The site on this Methanofollis protein, a Metanogen output domain-containing protein, poses a mixed chemical problem. Nonpolar side chains and an exposed strand edge lie among acidic and basic residues, so a binder has to cover greasy surface and pair with backbone while accommodating both kinds of charge.

Target sequence: MAKDLIEEIPPMARWRFAARAAALIPALYSCALRGEGTGAVEEREQMIWYAIGREVKEIVDTFGISTDNAEEIAGALRVGAVVLFGPAFRITVLPASGEAATVVMKGCPFTGTLREAGCDLFAGASWCMPFAISAVEHLNGAFTLRFVRARCMGDAQCEMVIRKREEGE

Starting minibinder, 78 residues: MIYRIIWNGRPMMELTAEELIEFFRRFSPEFPADVSPDSPEFREAVERLLDSGKLSRPMRRVAEAFRRPGNVEKLPLN

This is the structural model for those sequences.
């Protein structure tokens, strides 16, 4: 009886390795590109992570997760981040109105993968911010996400505000 | 007053004046505490911080936003 080696690996383990690879890639390329110019490289990085943020919507739509208000959108972001990059994301959604929610993050996989790569532990904001902002915009275009604090910029925790767009934004 | 920081044409961060000054003082305690982000003194302090070579890439991006008028937008508090 021929056995499919992939089928013998438990799905949770397959996910764990794939999510780790996804979290390691930006740490490794950031290290490799550290000495390069900032303009075109950073523009391309932002474009890439905006595209990756869209994948959160694909996950959320696949599983029918509601995104009609700020708290639901914050929860959907948490789901997408963990599915794509693994359970080292430690995300808490703070209670708010239907038009605003605060997302607090006390841990993320990128701190660990940057440490393993031997690189600048503060580099993660360069991709994490575009990713999170894009994810929320794609989940519900009536809402935005903006960072107020970032661990990879020296804060004790990341804090993001998801809120309904004001007219004229 | 909220200061919205723009990276490559996209808004990323929104900070009050106090939060913005705290942001820079966290890594450079000599950064002035009692200045408006709209003042020449603040801008000069940001330039000294950039010249120090001590900023991480994302922190440098925030500081560099103050070099160009279109990269920092001012929004009223709600």
């Amino acid at each position: 009886m021929a056995k499919d080696l992939i089928e013998e690996i438990p799905p949770m383990a397959r996910w764990r390795f794939a999510a780790r690879a996804a979290a390691l890639i930006p740490a490794l390329y950031s290290c490799a590109l550290r000495g390069e110019g900032t303009g075109a490289v950073e523009e391309r990085e932002q474009m890439i992570w905006y595209a990756i943020g869209r994948e959160v919507k694909e996950i959320v739509d696949t599983f029918g997760i509601s995104t009609d208000n700020a708290e639901e959108i914050a929860g959907a972001l948490r789901v997408g981040a963990v599915v794509l990059f693994g359970p080292a994301f430690r995300i808490t959604v703070l209670p708010a109105s239907g038009e605003a929610a605060t997302v607090v993050m006390k841990g993320c996989p990128f701190t660990g993968t940057l440490r393993e790569a031997g690189c600048d532990l503060f580099a993660g904001a360069s991709w994490c911010m575009p990713f999170a902002i894009s994810a929320v915009e794609h989940l519900n275009g009536a809402f935005t996400l903006r960072f107020v604090r970032a661990r990879c910029m020296g804060d004790a925790q990341c804090e993001m505000v998801i809120r309904k767009r004001e007219e004229g934004e | 007053m909220i200061y919205r920081i723009i990276w490559n044409g996209r808004p990323m961060m929104e900070l009050t004046a106090e939060e913005l000054i705290e942001f820079f003082r966290r890594f450079s305690p000599e950064f002035p505490a009692d200045v408006s982000p709209d003042s020449p003194e603040f801008r000069e302090a940001v330039e000294r911080l950039l010249d120090s070579g001590k900023l991480s890439r994302p922190m440098r991006r925030v500081a560099e936003a103050f070099r160009r008028p279109g990269n920092v937008e001012k929004l009223p508090l709600n």

All structures and outcomes described here were computed, not measured. At the start, the binder's second strand paired with target Phe147, its first helix lay against the loop around target Met153, and its third helix reached target Glu42 and Phe122. Each variant was made from, and compared with, the best design so far, called the template. Residues belong to the binder unless assigned to the target.

## Variant 1: Arg26Thr, Arg57Tyr

Arg26Thr in the first helix and Arg57Tyr in the third together ranked lower than the starting design. Arg26 had formed a salt bridge with target Asp155, while Arg57 had paired with target Glu45 and hydrogen-bonded to target Ser126. Removing these interactions may have mattered, but the variant could not be placed reliably on the target, leaving its contacts unknown.

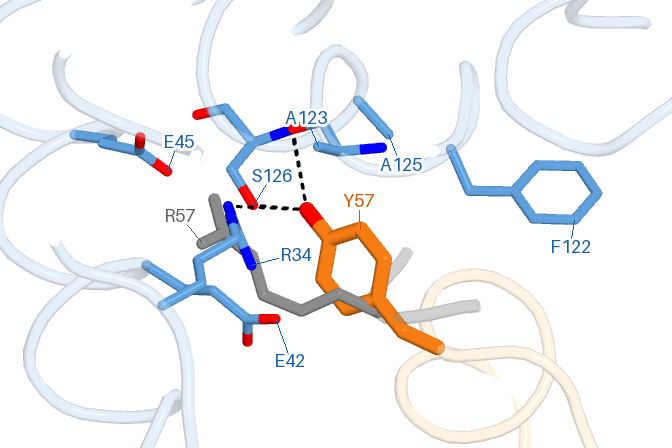
Arg57Tyr, with the old side chain in gray, the new one in orange and target residues, including Glu45 and Ser126, in blue. Only one of the repeated predictions is pictured each time, with dashes for its possible hydrogen bonds; the text goes by what most predictions agree on, which may be fewer bonds.

## Variant 2: Met12Ile, Phe23Lys, Ser56Pro

Combining Met12Ile, Phe23Lys and Ser56Pro gave a predicted gain, and all three were carried forward. In the first helix, Lys23 exchanged phenylalanine's packing against target Met153 for a salt bridge to target Asp155 and a hydrogen bond to the backbone of target Val148. Ile12, a residue well suited to strands, touched less of the target than methionine but retained target Ile133 and the backbone pairing. Loop residue Pro56 met target Phe122, as serine had. The individual contributions were not separated.

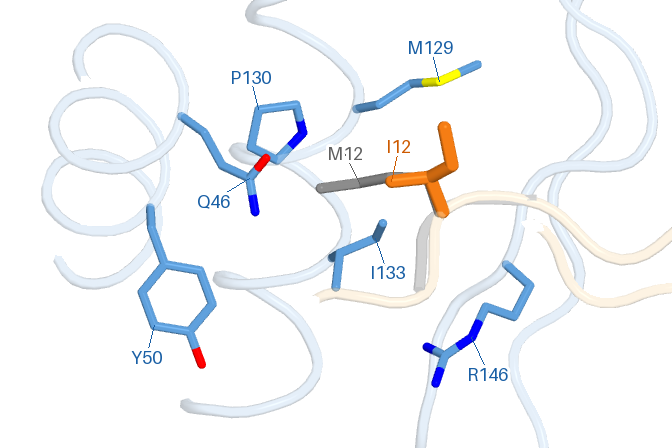
Met12Ile with target Gln46, Met129, Pro130 and Ile133.

## Variant 3: Asn8Leu

Asn8Leu, in the loop between the first two strands, ranked higher and became the template. Asparagine had contacted target Glu43, whereas leucine lay across target Glu42, Glu43 and Gln46, with a backbone hydrogen bond to the last. These polar side chains have nonpolar stems, which leucine probably covered better.

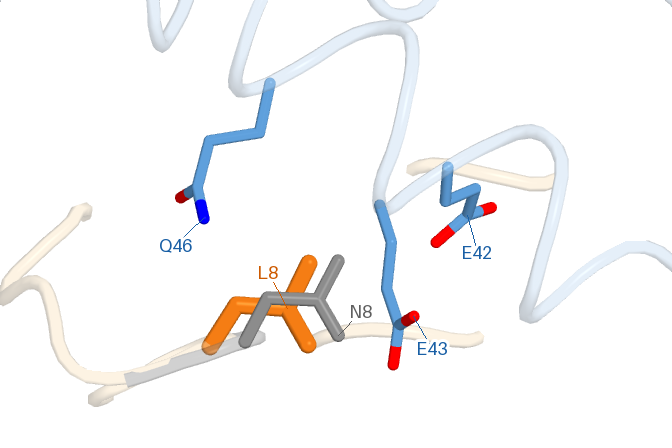
Asn8Leu beside target Glu42, Glu43 and Gln46.

## Variant 4: Arg4Tyr

The first-strand replacement Arg4Tyr produced a large predicted loss. Arginine had formed a salt bridge with target Glu169, and tyrosine found no lasting contact. That pairing apparently outweighed any repulsion from nearby target Arg146 and Arg163.

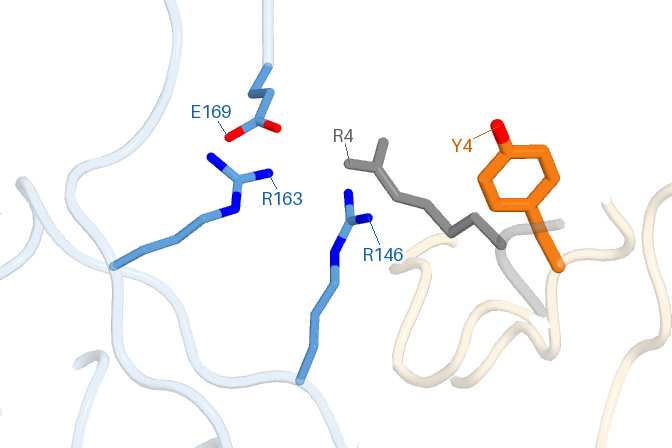
Arg4Tyr with target Arg146, Arg163 and Glu169.

## Variant 5: Glu14Ser

With Glu14Ser in the second strand, the binder was predicted to bind much more weakly. Serine preserved the backbone hydrogen bond to target Phe147 but lost glutamate's salt bridges to target Arg146 and Arg163. Strand pairing alone seemed insufficient beside this basic patch.

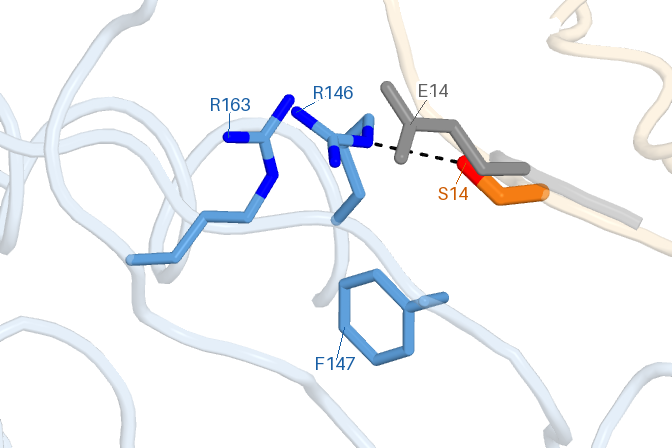
Glu14Ser with target Arg146, Phe147 and Arg163.

## Variant 6: Pro11Phe, Met13Tyr

Two aromatic replacements in the second strand, Pro11Phe and Met13Tyr, ranked far worse. Proline had rested against target Arg146, while Phe11 only grazed target Ile133. Tyr13 kept target Phe147 and Met153 but traded target Val148 for Met129. Between them, Ile12 lost its packing and its backbone bond to target Phe147, suggesting that one or both rings disturbed the strand pairing.

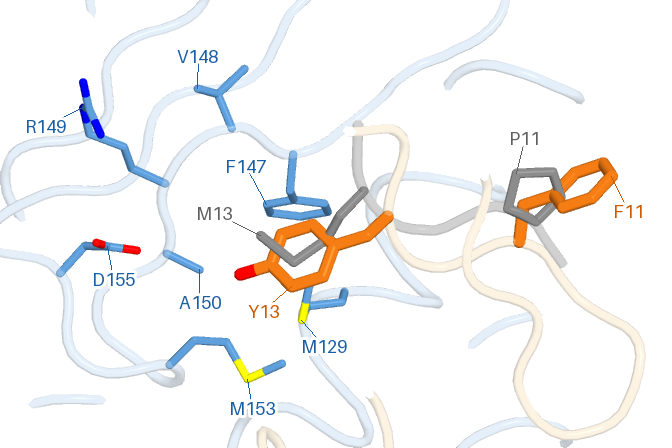
Met13Tyr and Pro11Phe with target Met129, Phe147, Val148 and Met153.

## Variant 7: Lys23Tyr

Lys23Tyr made the design much less likely to bind, by the model. Tyrosine packed against target Met153 and Asp155 and hydrogen-bonded to the latter, but lysine's salt bridge and its bond to the target backbone disappeared. So did the salt bridges from Glu14 and Glu19 to target Arg146 and Arg149, respectively. A positive charge appeared more useful here than aromatic packing.

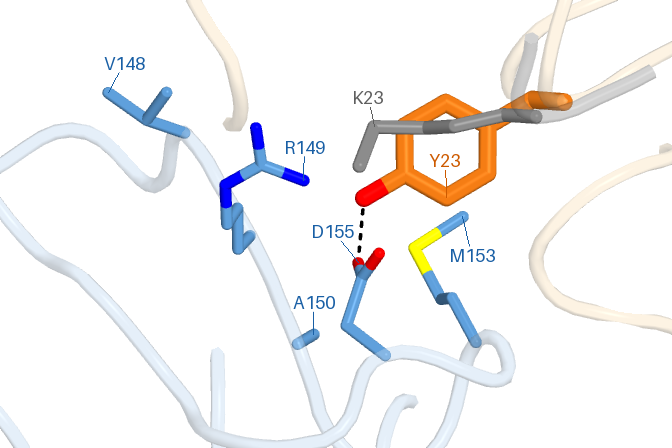
Lys23Tyr near target Val148, Met153 and Asp155.

## Variant 8: Arg10Ile

Arg10Ile, in the second strand, ranked better and was retained. Isoleucine gave up a salt bridge to target Glu137, kept contact with target Gln46 and Tyr50, and added target Ile133. Neighboring Pro11 gained a backbone hydrogen bond to target Arg146. A compact, strand-favoring side chain may have suited this partly nonpolar surface better than a flexible, charged one.

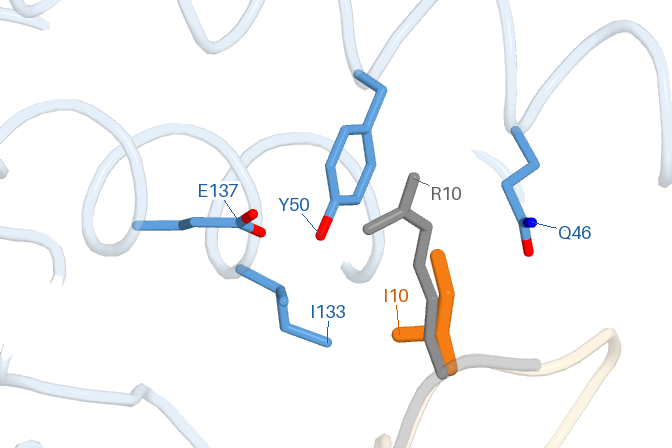
Arg10Ile with target Gln46, Tyr50, Ile133 and Glu137.

## Variant 9: Leu8Phe, Glu19Leu

The variant carrying Leu8Phe and Glu19Leu was predicted to bind more tightly and became the template. Phe8 restored packing against target Gln46, which leucine had by then lost, and Trp7 shifted from target Glu42 and Ser126 to target Met129 and Met153. Position 19, in the first helix, remained peripheral. The contacts pointed toward the loop, although neither replacement was tested alone.

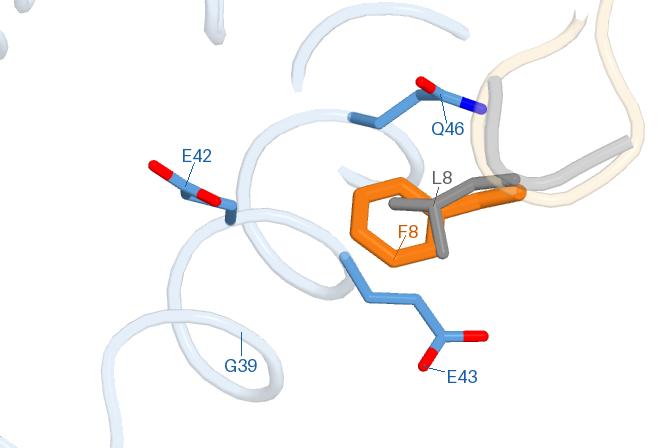
Leu8Phe beside target Gly39, Glu42, Glu43 and Gln46.

## Variant 10: Phe8Val, Ile10Leu, Pro58Lys

A predicted loss followed Phe8Val, Ile10Leu and Pro58Lys. The smaller Val8 no longer packed against target Glu42 or Gln46, while Leu10 added target Pro130 and Ile133. In the third helix, Lys58 hydrogen-bonded to the backbone of target Ala125 but lacked proline's contact with target Phe122. The new contacts apparently did not repay those surrendered.

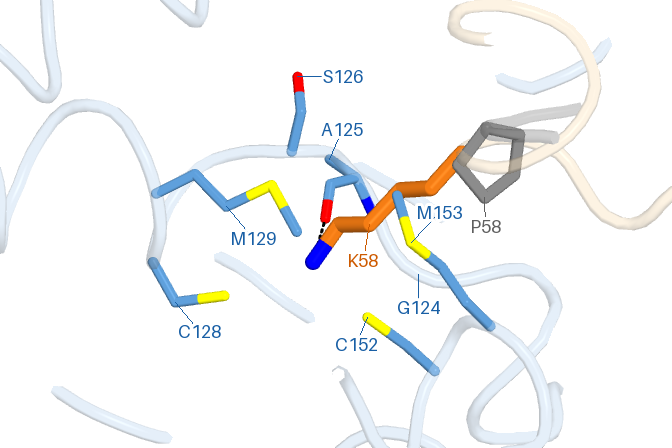
Pro58Lys with target Ala125, Ser126, Cys152 and Met153.

## Variant 11: Phe8Asn, Ile12Met

Restoring two starting residues through Phe8Asn and Ile12Met left the ranking about level, and the template was kept. Asn8 packed only against target Glu43, whereas Met12 added target Pro130. A loss in the loop may have been offset on the strand, though the pair could not establish this.

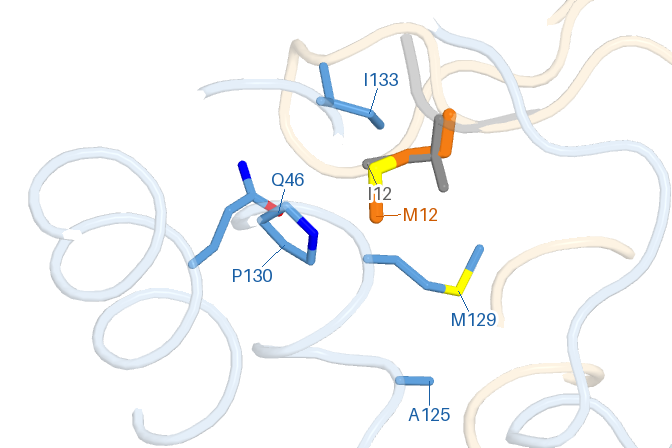
Ile12Met with target Met129, Pro130 and Ile133.

## Variant 12: Arg26His, Met59Lys

Arg26His with Met59Lys ranked far lower. Histidine lost the salt bridge to target Asp155 and merely brushed target Gly154. In the third helix, Lys59 still lay against target Met153 and added a bond to its backbone, but Arg61 lost its hydrogen bond to target Ser126. Placing a charge against nonpolar surface may have been costly, as may the change at position 26.

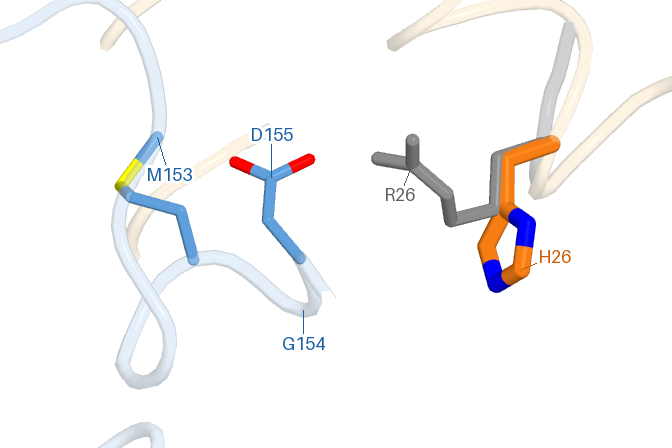
Arg26His near target Met153, Gly154 and Asp155.

## Variant 13: Glu14His, Arg57Phe

Glu14His and Arg57Phe brought a large predicted loss. His14 kept the strand pairing but neither salt bridge. Arg57, which in this template hydrogen-bonded to target Thr38, gave way to a ring spread over target Arg34, Glu42, Phe122 and their neighbors. Given the Glu14Ser result, the missing negative charge was a plausible cause.

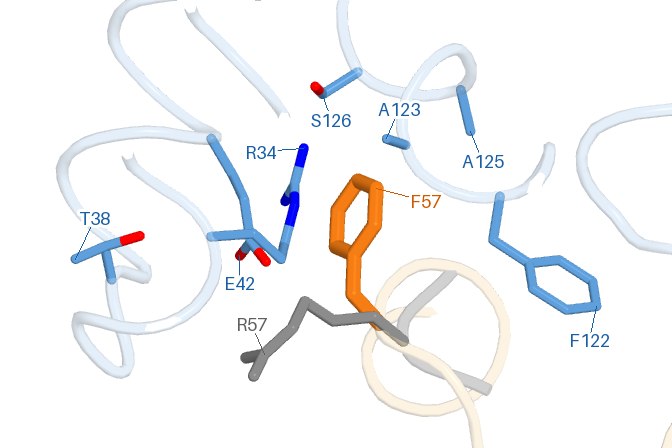
Arg57Phe with target Arg34, Thr38, Glu42 and Phe122.

## Variant 14: Arg4Met, Phe8Thr, Arg57Phe

Together, Arg4Met, Phe8Thr and Arg57Phe were predicted to bind far more weakly. Met4 could not form the salt bridge to target Glu169, echoing Arg4Tyr. Thr8 hydrogen-bonded to target Gln46 but covered less of that helix, and Phe57 exchanged target Thr38 for Glu42. Any of these changes could have contributed.

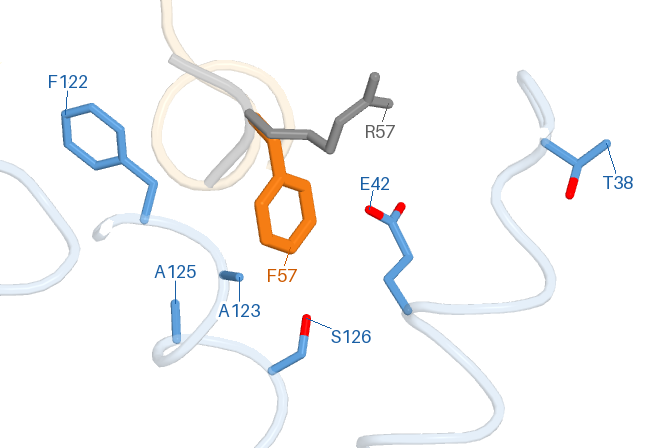
Arg57Phe with target Thr38, Glu42, Phe122 and Ser126.

## Variant 15: Arg26Met

Arg26Met ranked about the same and was not adopted. Methionine stayed against target Gly154 without the salt bridge to target Asp155. That bridge therefore seemed dispensable, perhaps because Lys23 paired with the same aspartate, and its removal alone probably did not explain variant 12.

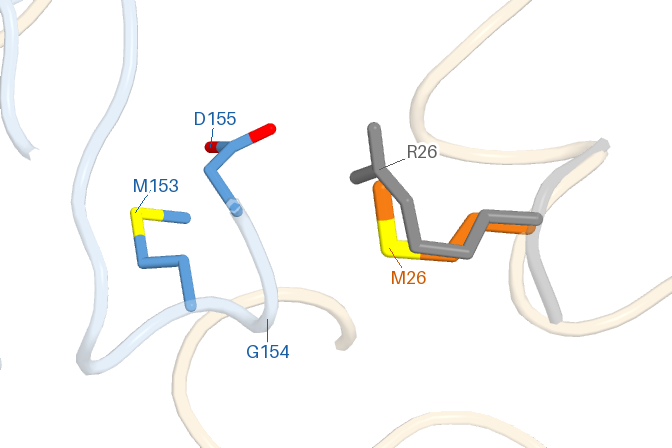
Arg26Met near target Met153, Gly154 and Asp155.

## Variant 16: Met13Leu

Met13Leu made no appreciable difference to the ranking, so methionine stayed. Both side chains contacted target Met129, Phe147 and Met153, suggesting that this patch accepted either similarly sized nonpolar residue.

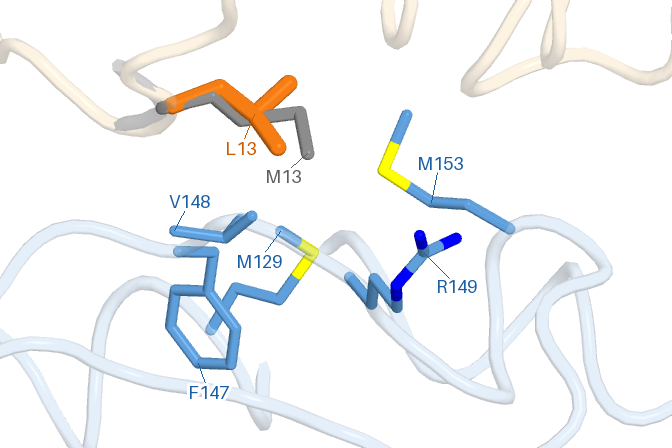
Met13Leu with target Met129, Phe147 and Met153.

## Variant 17: Phe8Val, Glu22Thr, Arg57Met

The combination of Phe8Val, Glu22Thr and Arg57Met ranked worse. Val8 lost target Glu42, and Thr22, in the first helix, lost glutamate's marginal contact with target Arg149. Met57 lay against target Glu42 instead of bonding to target Thr38, while Arg61 lost its bond to target Ser126. Reduced loop packing and missing third-helix hydrogen bonds were both possible causes.

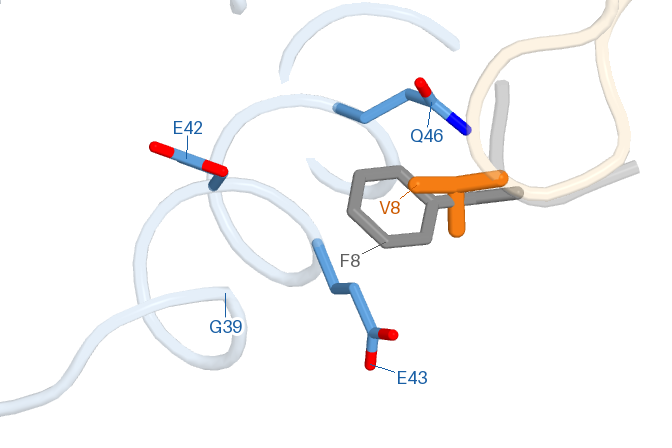
Phe8Val beside target Gly39, Glu42, Glu43 and Gln46.

## The final design

Variant 9 was the best overall and ranked far higher than the start, with a confidently predicted interface. It carried Asn8Phe, Arg10Ile, Met12Ile, Glu19Leu, Phe23Lys and Ser56Pro.

Final sequence: MIYRIIWFGIPIMELTAELLIEKFRRFSPEFPADVSPDSPEFREAVERLLDSGKLPRPMRRVAEAFRRPGNVEKLPLN

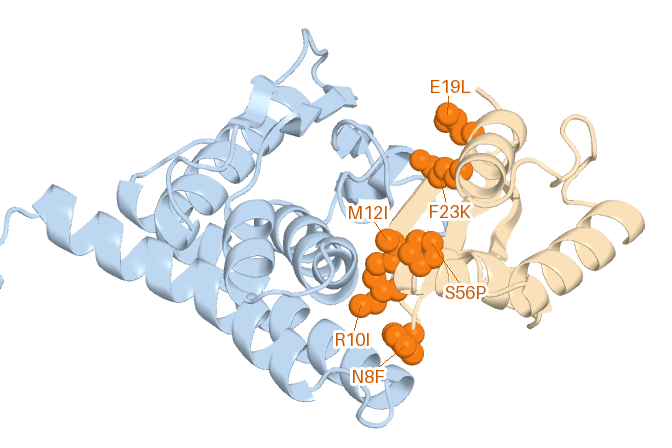
The final complex, with the target pale blue, the binder pale orange and side chains that differ from the start as orange spheres.

The predictions favored a strand paired with target Phe147 and supported by three charges: Arg4 facing target Glu169, Glu14 facing target Arg146 and Arg163, and Lys23 facing target Asp155. They also favored a bulky nonpolar residue at position 8, against target Glu42, Glu43 and Gln46, and isoleucine at position 10, against target Tyr50. Medium-sized nonpolar residues suited positions 12 and 13, around target Met129, and position 26 accepted arginine or methionine.

The clearest change to avoid, by the model, was removing the charge at position 4, 14 or 23. Aromatic residues at positions 11 and 13, a smaller branched residue at 8, replacement of Arg57, and lysine at 58 or 59 also accompanied predicted losses, but each was tested only alongside other replacements.